# Antibody variants against a Coriobacteriia helix-turn-helix protein

The target was a helix-turn-helix protein from Coriobacteriia, or possibly one domain of it: MNHADLIVARIERARQDRGISVAELARRMGVDRKRLWYVLNGQRSMRVDEFVRLCAVLNMGLGCFLTKEMATELAEARKRTVEEYGTGEPLAPLWFQ

The starting antibody Fv, numbered sequentially along each of VH and VL, was: VH: QVQLQESGPGLVKPSETLSLTCTVSGFSIKEGQWHWVRQAPGKGLEWLGVINAIGNTFYNTPFTSRLTISVDTSKNQFSLKLSSVTAADTAVYYCARMDEDEIDHWGQGTLVTVSS VL: EIVLTQSPDFQSVTPKEKVTITCRASQSIGSHLHWYQQKPDQSPKLLIKHASTLVSGIPSRFSGSGSGTDFTLTINSLEAEDAATYYCQQSHRVPYTFGQGTKLEIK

Here is the predicted structure of the unmutated complex.
């Protein structure tokens, strides 16, 4: 399963865990129910704007979509930065007005 | 015409693994959700699990530790493996297709007997 | 887990009579309920989808109604070939579940 499919799979699992029907989720997102069903089933590609809406409605952060291997590698890279340069502070969050 | 055909051994020894394959024709396996359902002799239908086009699976609670459903898109097939079987796993096993929300196609079913 | 309870478990029925089978869900499932007919030694066959939509090719004597938790399958004027076991099934939330079945026999 590639990473794009993993994202879809985790969103579908979150929907099931929260007990929200596809019809209800589509209504909250303002998208067509049939399209959402095909996207969550893997028959259609998820668009980036749909991903943002799904995360917002389901209250999912980006961390929900990292593999254990990715999270470990990022943590190790941050440690190496601190050891080598004396600082490894995370970048300040960006937001736009 | 959509057809689903179960295949695999009809007799499995206790403690071994039950393995079945469903061959799908008339539809791409990428179009739909693919279920396994079983029925013990004289009993009702019992949902086992589902797999979709990307390999995402959901299993019925009693089977989460023993059941594996997988898909082979190149062969247009999906499969069931049920480990550590007992006589309670003796049943007719059906593969089935769900389109959106309803199961609209069923295989013919294959009887699997668990016996020494 | 959503439990579906059918009633009755068994019914012996005279041809031409009206038959009513109920399915009650342990929690609301909207209209995500489907009805199947299974004749002896055969695979199940979809009759009604989404609580009330008759599937193409199924005789019009079959109808379904309900939403939420209470659902009904009706056979208006039973035919001999309708002797079978009937199951409701929910697709609202995994694990998907079936009712325990209702067996109809002809007197």

Every structure and binding outcome here was computed, and none was measured.

## CDR-H2 and the target's first helix

Applied to the starting binder, VH N56→I + T57→E was predicted to be highly detrimental to binding. VH N56 had rested against target A9, and the backbone of VH T57 had hydrogen-bonded to target R13. The mutant could not be placed reliably on the target, so its contacts were unknown, and neither substitution could be blamed alone.

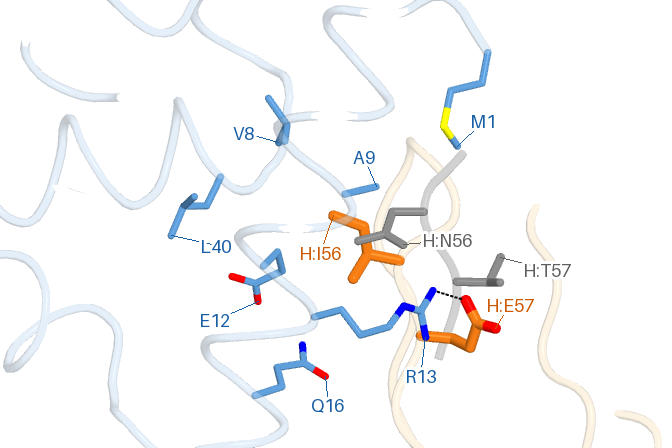
VH N56→I + T57→E near target A9, E12 and R13, with old side chains in gray, new ones in orange and target residues in blue. Throughout, dashed lines are the polar contacts of just the one model drawn; the discussion ignores those that don't recur across predictions.

With VH F58→N in place, the target was predicted to be engaged far worse than by the running best, still the starting design. The ring had lain across target E12, R13 and Q16, and no dependable complex emerged without it. These polar residues have aliphatic stems, which a broad ring probably covered better than a small amide could.

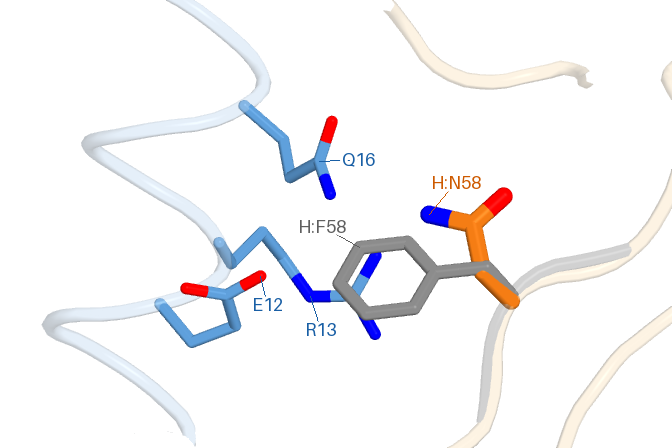
VH F58→N laid onto the earlier design's pose, beside target E12, R13 and Q16.

## CDR-H3 and the neighbouring VH loops

Set against the running best, VH E100→P gave stronger predicted binding and was carried forward. The glutamate had formed a salt bridge with target R33 and met target W37 through packing and a backbone hydrogen bond. Proline instead sat against target K34 and W37. Elsewhere, VH A53 gained a backbone-to-backbone hydrogen bond with target N41 and contact with target G42, while VH I54 reached target A9. Proline restricts the backbone, and may have seated the loops well enough to outweigh the lost salt bridge.

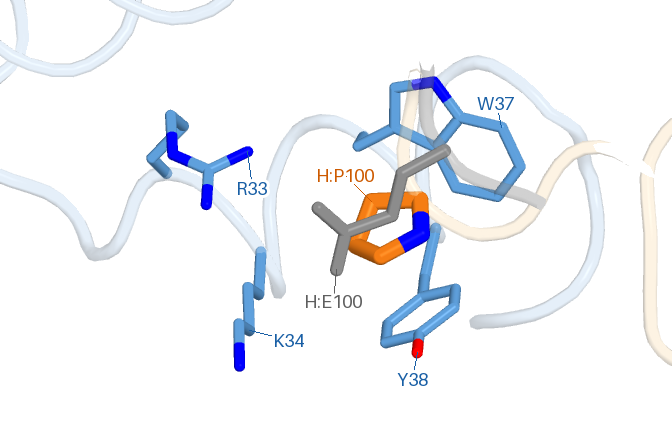
VH E100→P beside target R33, K34, W37 and Y38.

Checked in silico, VH I54→R + F58→Y + P100→L looked like a severe downgrade. It altered three packing sites at once: VH I54 on target D5, V8, A9 and G42, VH F58 on target E12, R13 and Q16, and VH P100 on target K34 and W37. No trustworthy arrangement was found. A long, charged arginine may have fitted poorly where isoleucine had nestled, but its effect was not isolated.

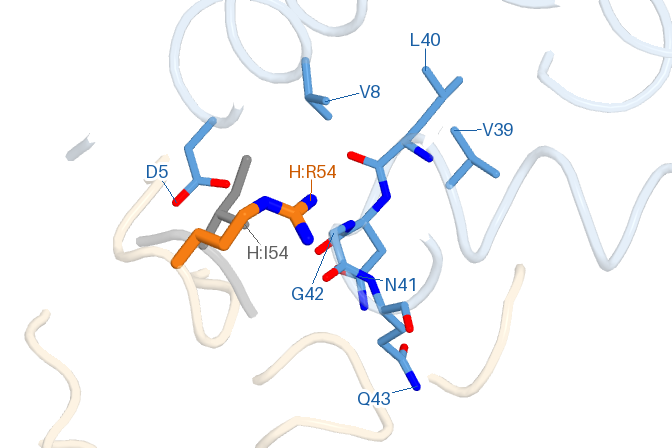
VH I54→R laid onto the earlier design's pose, near target D5, V8 and G42.

The computed verdict on VH D101→I was strongly detrimental. The aspartate had paired with target R33 and leaned on target W37, whereas the mutant had no well-defined position on the target. Isoleucine can lie against an aromatic ring but cannot balance an arginine's charge, which suggested that the acid mattered here.

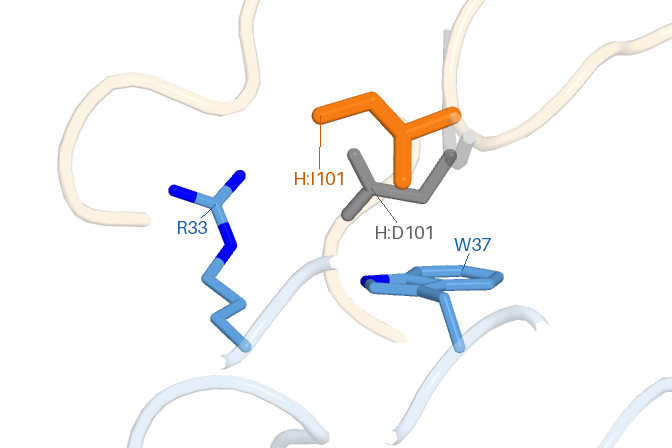
VH D101→I beside target R33 and W37.

Had VH K30→Q + P100→S gone ahead, the running best would have been by far the better predicted binder. VH K30 had only grazed target Q43, while VH P100 had contacted target K34 and W37. The mutant's placement was uncertain. Losing the proline's packing was a plausible cause, although the CDR-H1 substitution could also have contributed.

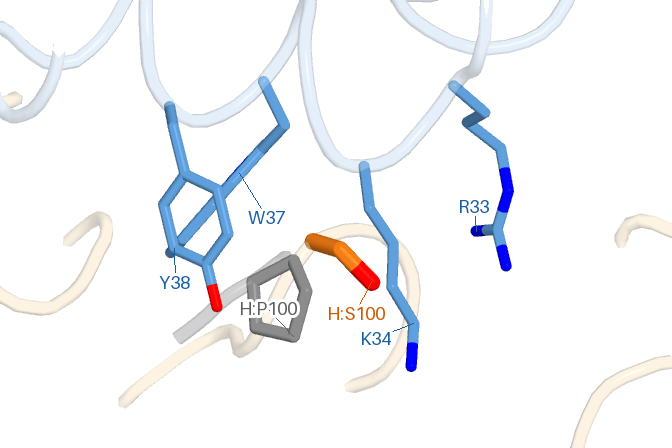
VH P100→S beside target R33, K34, W37 and Y38.

Applied alone, VH I54→S was predicted to be very harmful to binding. Isoleucine had covered the patch formed by target D5, V8, A9 and G42, and with serine no convincing complex was obtained. A small hydroxyl side chain probably left too much of this largely nonpolar surface uncovered.

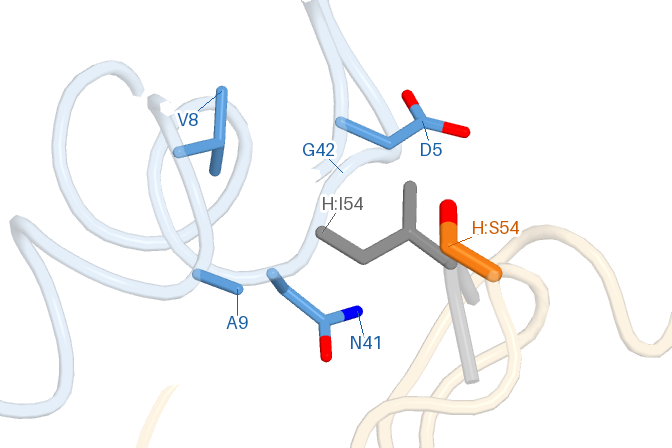
VH I54→S laid onto the earlier design's pose, near target D5, V8, A9 and G42.

## Around target R13, Q16 and Q43

With VH K30→N + N56→D in place, modelled engagement was worse than for the running best. VH position 30 stayed at the fringe of target Q43. VH N56 had touched target A9 and hydrogen-bonded to target R13, whereas aspartate made only a salt bridge to that arginine.

Contacts appeared between VH A53 and target Q43, and between VH P100 and target Y38. However, VH G32 lost its backbone hydrogen bond to target N41, VH Q33 left target W37, and VH I54 left target G42. A new salt bridge therefore did not guarantee a better interface overall.

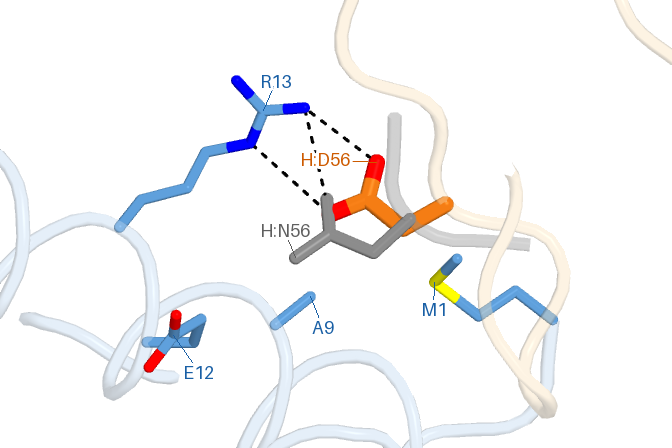
VH N56→D near target A9, E12 and R13.

Compared with the running best, VL Y96→K was a weaker predicted binder. This CDR-L3 tyrosine had merely brushed target Q16, and lysine made no lasting contact. Yet VL R93 lost its hydrogen bond to the backbone of target Q16, VH A53 parted from target G42, and VH P100 from target K34. The tyrosine may have supported the surrounding loops from its place near the junction of VH and VL.

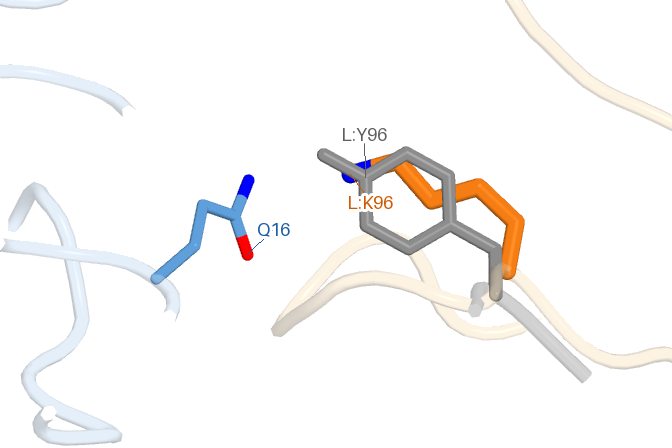
VL Y96→K beside target Q16.

In silico, VH K30→R + P100→H looked like a major step down. The lysine had been marginal at target Q43, and the proline had sat against target K34 and W37. With no reliable model of the mutant complex, the contacts could not show whether histidine, arginine or both were responsible.

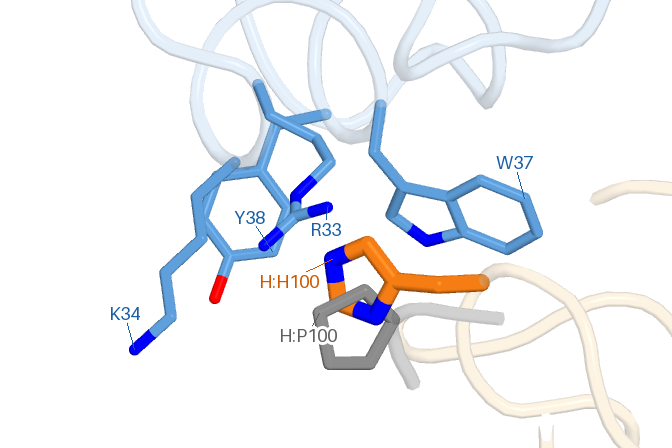
VH P100→H beside target R33, K34, W37 and Y38.

For VH E31→Q + A53→F + P100→E, the predicted verdict was a heavy loss of binding. VH E31 had scarcely reached target Q43, but VH A53 had lain against target G42, its backbone bonded to that of target N41. No clear binding geometry remained. Phenylalanine may have crowded this close approach, though the mutant also reversed the favourable proline substitution facing target K34 and W37.

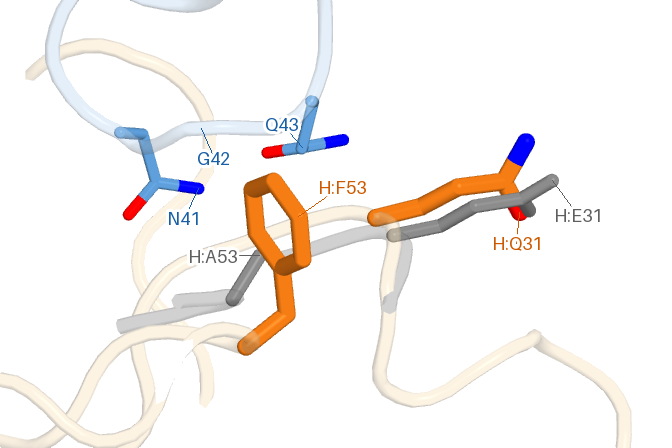
VH A53→F + E31→Q laid onto the earlier design's pose, near target N41, G42 and Q43.

Had VH Q33→V + VH N56→Y + VL H50→D been adopted, predicted binding would have fallen far below that of the running best. At VH position 33, valine kept contact with target N41 but exchanged target W37 for Q43. Tyrosine at VH 56 kept target A9 and lost the hydrogen bond to target R13. In CDR-L2, aspartate turned a faint contact with target R33 into a salt bridge.

Meanwhile, the backbone hydrogen bonds from VH G32 to target N41 and from VH T57 to target R13 disappeared, as did the packing of VH F58 against target E12. The added charge pair apparently could not make up for these losses.

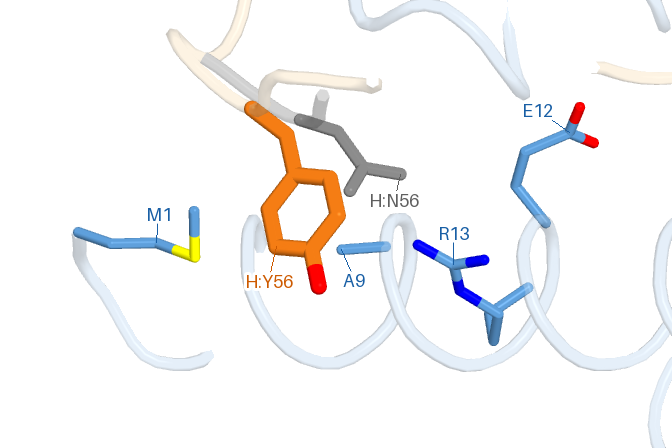
VH N56→Y near target A9, E12 and R13.

Applied to the running best, VH I54→H was predicted to be highly detrimental. Isoleucine's contacts with target D5, V8, A9 and G42 gave way to an unresolved placement. Since both histidine and the much smaller serine fared badly, this patch probably needed aliphatic character and shape as well as bulk.

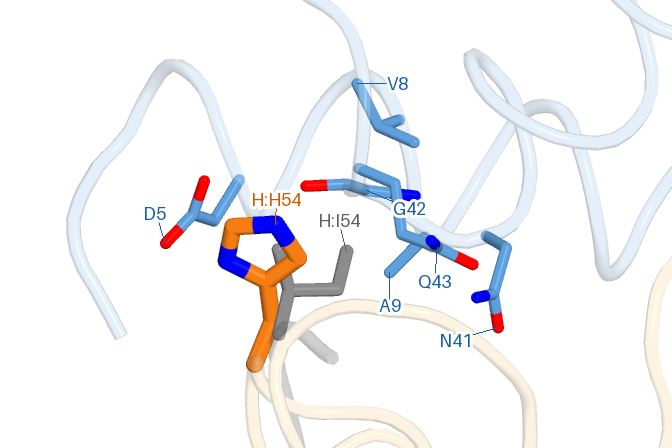
VH I54→H laid onto the earlier design's pose, near target D5, V8, A9 and G42.

## The VL loops and CDR-H3

With VH G55→S + VH D101→E + VL R93→I in place, the target was predicted to be engaged better, and this mutant became the running best. VH position 55 remained only just in reach of target M1. Glutamate at VH 101 preserved the salt bridge to target R33 and the contact with target W37, consistent with a preference for an acid there.

VL R93 had hydrogen-bonded to the backbone of target Q16 and D17 and touched target G19, whereas isoleucine lay against target Q16 and G19. A compact nonpolar side chain may have cost less to bury than a flexible charged one, but no single substitution could be credited.

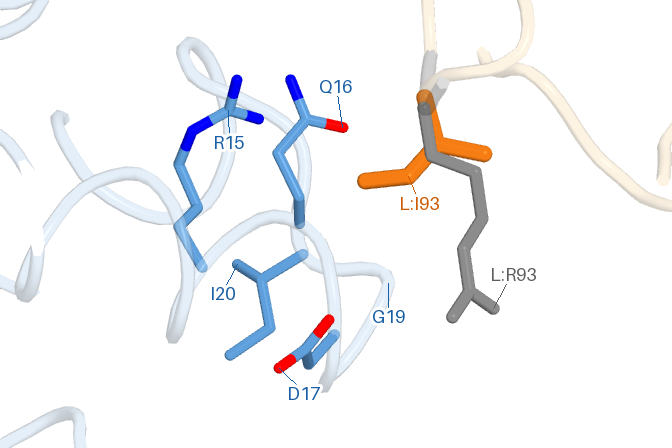
VL R93→I near target Q16, D17 and G19.

Against this new running best, VH P100→D + VL H32→D gave stronger computed binding, and both substitutions were kept. Aspartate at VH 100 retained target K34 and formed a salt bridge with target R33, giving up the proline's packing and backbone hydrogen bond with target W37. VL H32 had hydrogen-bonded to target S21 and R33, but its replacement only skimmed that serine. VH G32 also lost its backbone hydrogen bond to target Q43.

Extra negative charge near the basic target R33 and K34 may have outweighed these losses. Charge alone was an incomplete explanation, however, because glutamate at VH 100 had been inferior to proline in an earlier background.

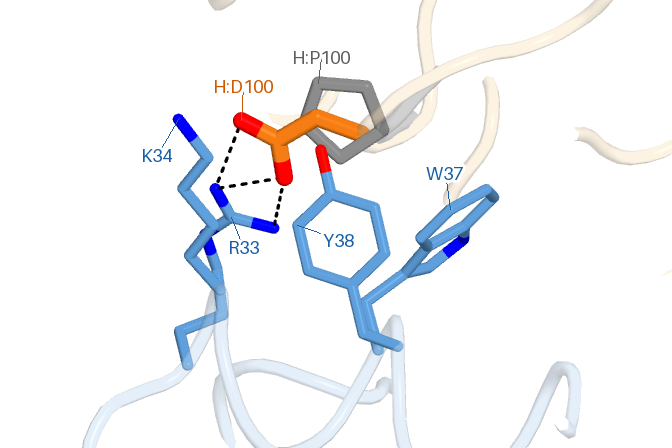
VH P100→D beside target R33, K34, W37 and Y38.

## The VH loops around target Y38 and N41

Checked computationally, VH E31→R + G32→Y + N52→D looked like a large downgrade. VH E31 had hydrogen-bonded to target Q43, while target N41 had been held by the backbone of VH G32 and by packing from VH N52. The mutant found no credible fit. A charge reversal, a bulky ring and a new acid arrived together around one small stretch of the target, and any of them could have disrupted it.

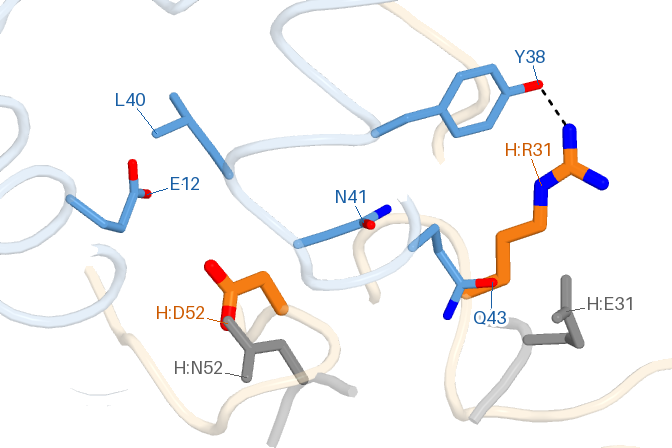
VH E31→R + N52→D near target Y38, N41 and Q43.

The predicted verdict on VH G32→T + D100→M was roughly neutral, so the running best stayed. Threonine kept the backbone hydrogen bond to target N41 and added one to target Q43. Methionine gave up the salt bridge to target R33 but spread across target K34, W37 and Y38. VH Q33 switched from packing to hydrogen bonding at target N41, while VH M98 and D99 lost their packing against target W37 and Y38, respectively. Gains and losses seemed to cancel.

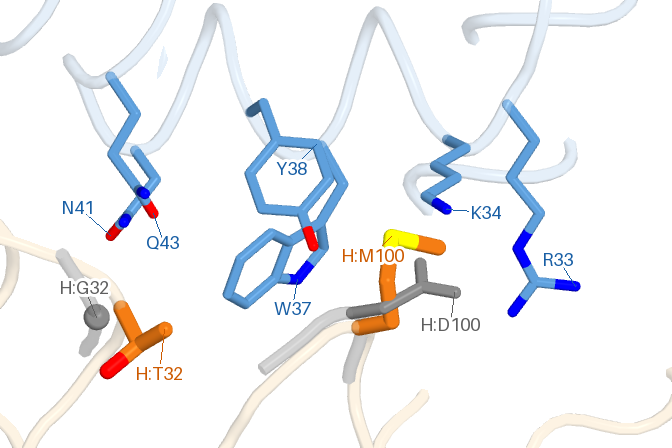
VH D100→M + G32→T near target R33, K34, W37, Y38, N41 and Q43.

Had VH N56→Q + D100→Q gone ahead, the running best would have been about matched in predicted binding, and the pair was not kept. Glutamine at VH 56 still touched target A9 and bonded to its backbone, but traded the hydrogen bond to target R13 for contact with target E12. Glutamine at VH 100 replaced the salt bridge with a hydrogen bond to the backbone of target K34, and lay along target K34, W37 and Y38.

VL D32 now paired with target R33, perhaps standing in for the missing acid. VH G32 and Q33 gained hydrogen bonds to target Q43 and N41, respectively, while VH I54 lost its packing with target G42 and VH D99 with target Y38.

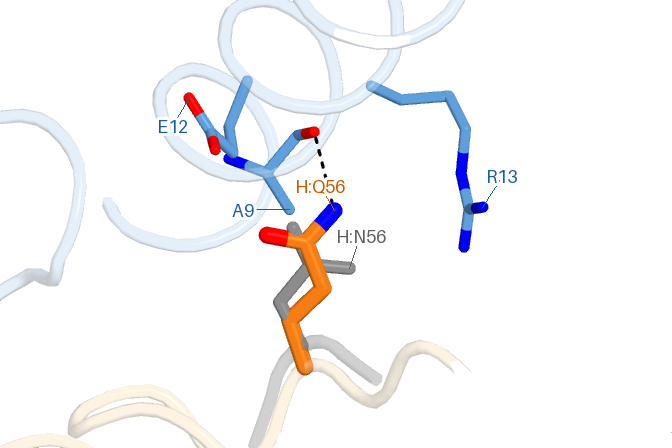
VH N56→Q beside target A9, E12 and R13.

## The interface as a whole

The best design overall carried VH G55→S + E100→D + D101→E and VL H32→D + R93→I, and was predicted to bind far better than the start, with a confidently modelled interface: VH: QVQLQESGPGLVKPSETLSLTCTVSGFSIKEGQWHWVRQAPGKGLEWLGVINAISNTFYNTPFTSRLTISVDTSKNQFSLKLSSVTAADTAVYYCARMDDEEIDHWGQGTLVTVSS VL: EIVLTQSPDFQSVTPKEKVTITCRASQSIGSDLHWYQQKPDQSPKLLIKHASTLVSGIPSRFSGSGSGTDFTLTINSLEAEDAATYYCQQSHIVPYTFGQGTKLEIK

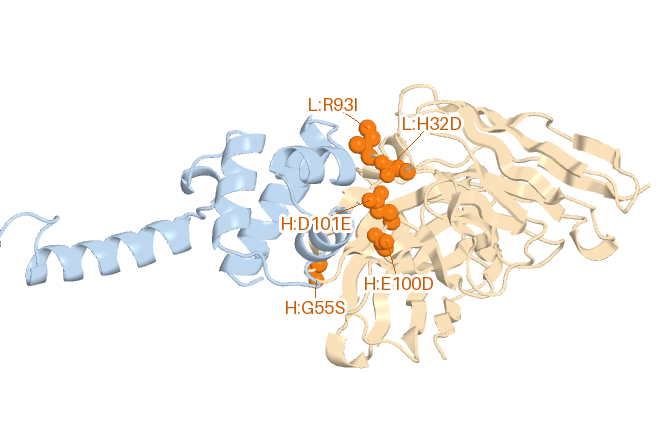
The whole final complex, with the target in pale blue, the binder in pale orange and side chains that differ from the start as orange spheres.

Along the target's first helix, the predictions favoured isoleucine at VH 54 over target D5, V8 and A9, and a phenyl ring at VH 58 across target E12, R13 and Q16. Single substitutions supported both preferences. The better designs also had a neutral amide at VH 56, backbone hydrogen bonds from VH T57 to target R13 and from VL V94 to target Q16, and isoleucine at VL 93 beside target G19.

Around target R33, K34 and W37, they favoured an acid at VH 101. The best design added aspartates at VH 100 and VL 32, although methionine or glutamine at VH 100 did about as well, each alongside another substitution. Target N41 was held by VH Q33 and N52 and by the backbones of small residues at VH 32 and 53.

The predictions argued most directly against serine or histidine at VH 54, asparagine at VH 58, isoleucine in place of the acid at VH 101, and lysine in place of VL Y96. Large rings at VH 32, 53 and 56 were suspect, though they were tried only in combinations. Added salt bridges were favoured only in designs that also preserved the CDR-H2 packing and the backbone hydrogen bonds to target N41.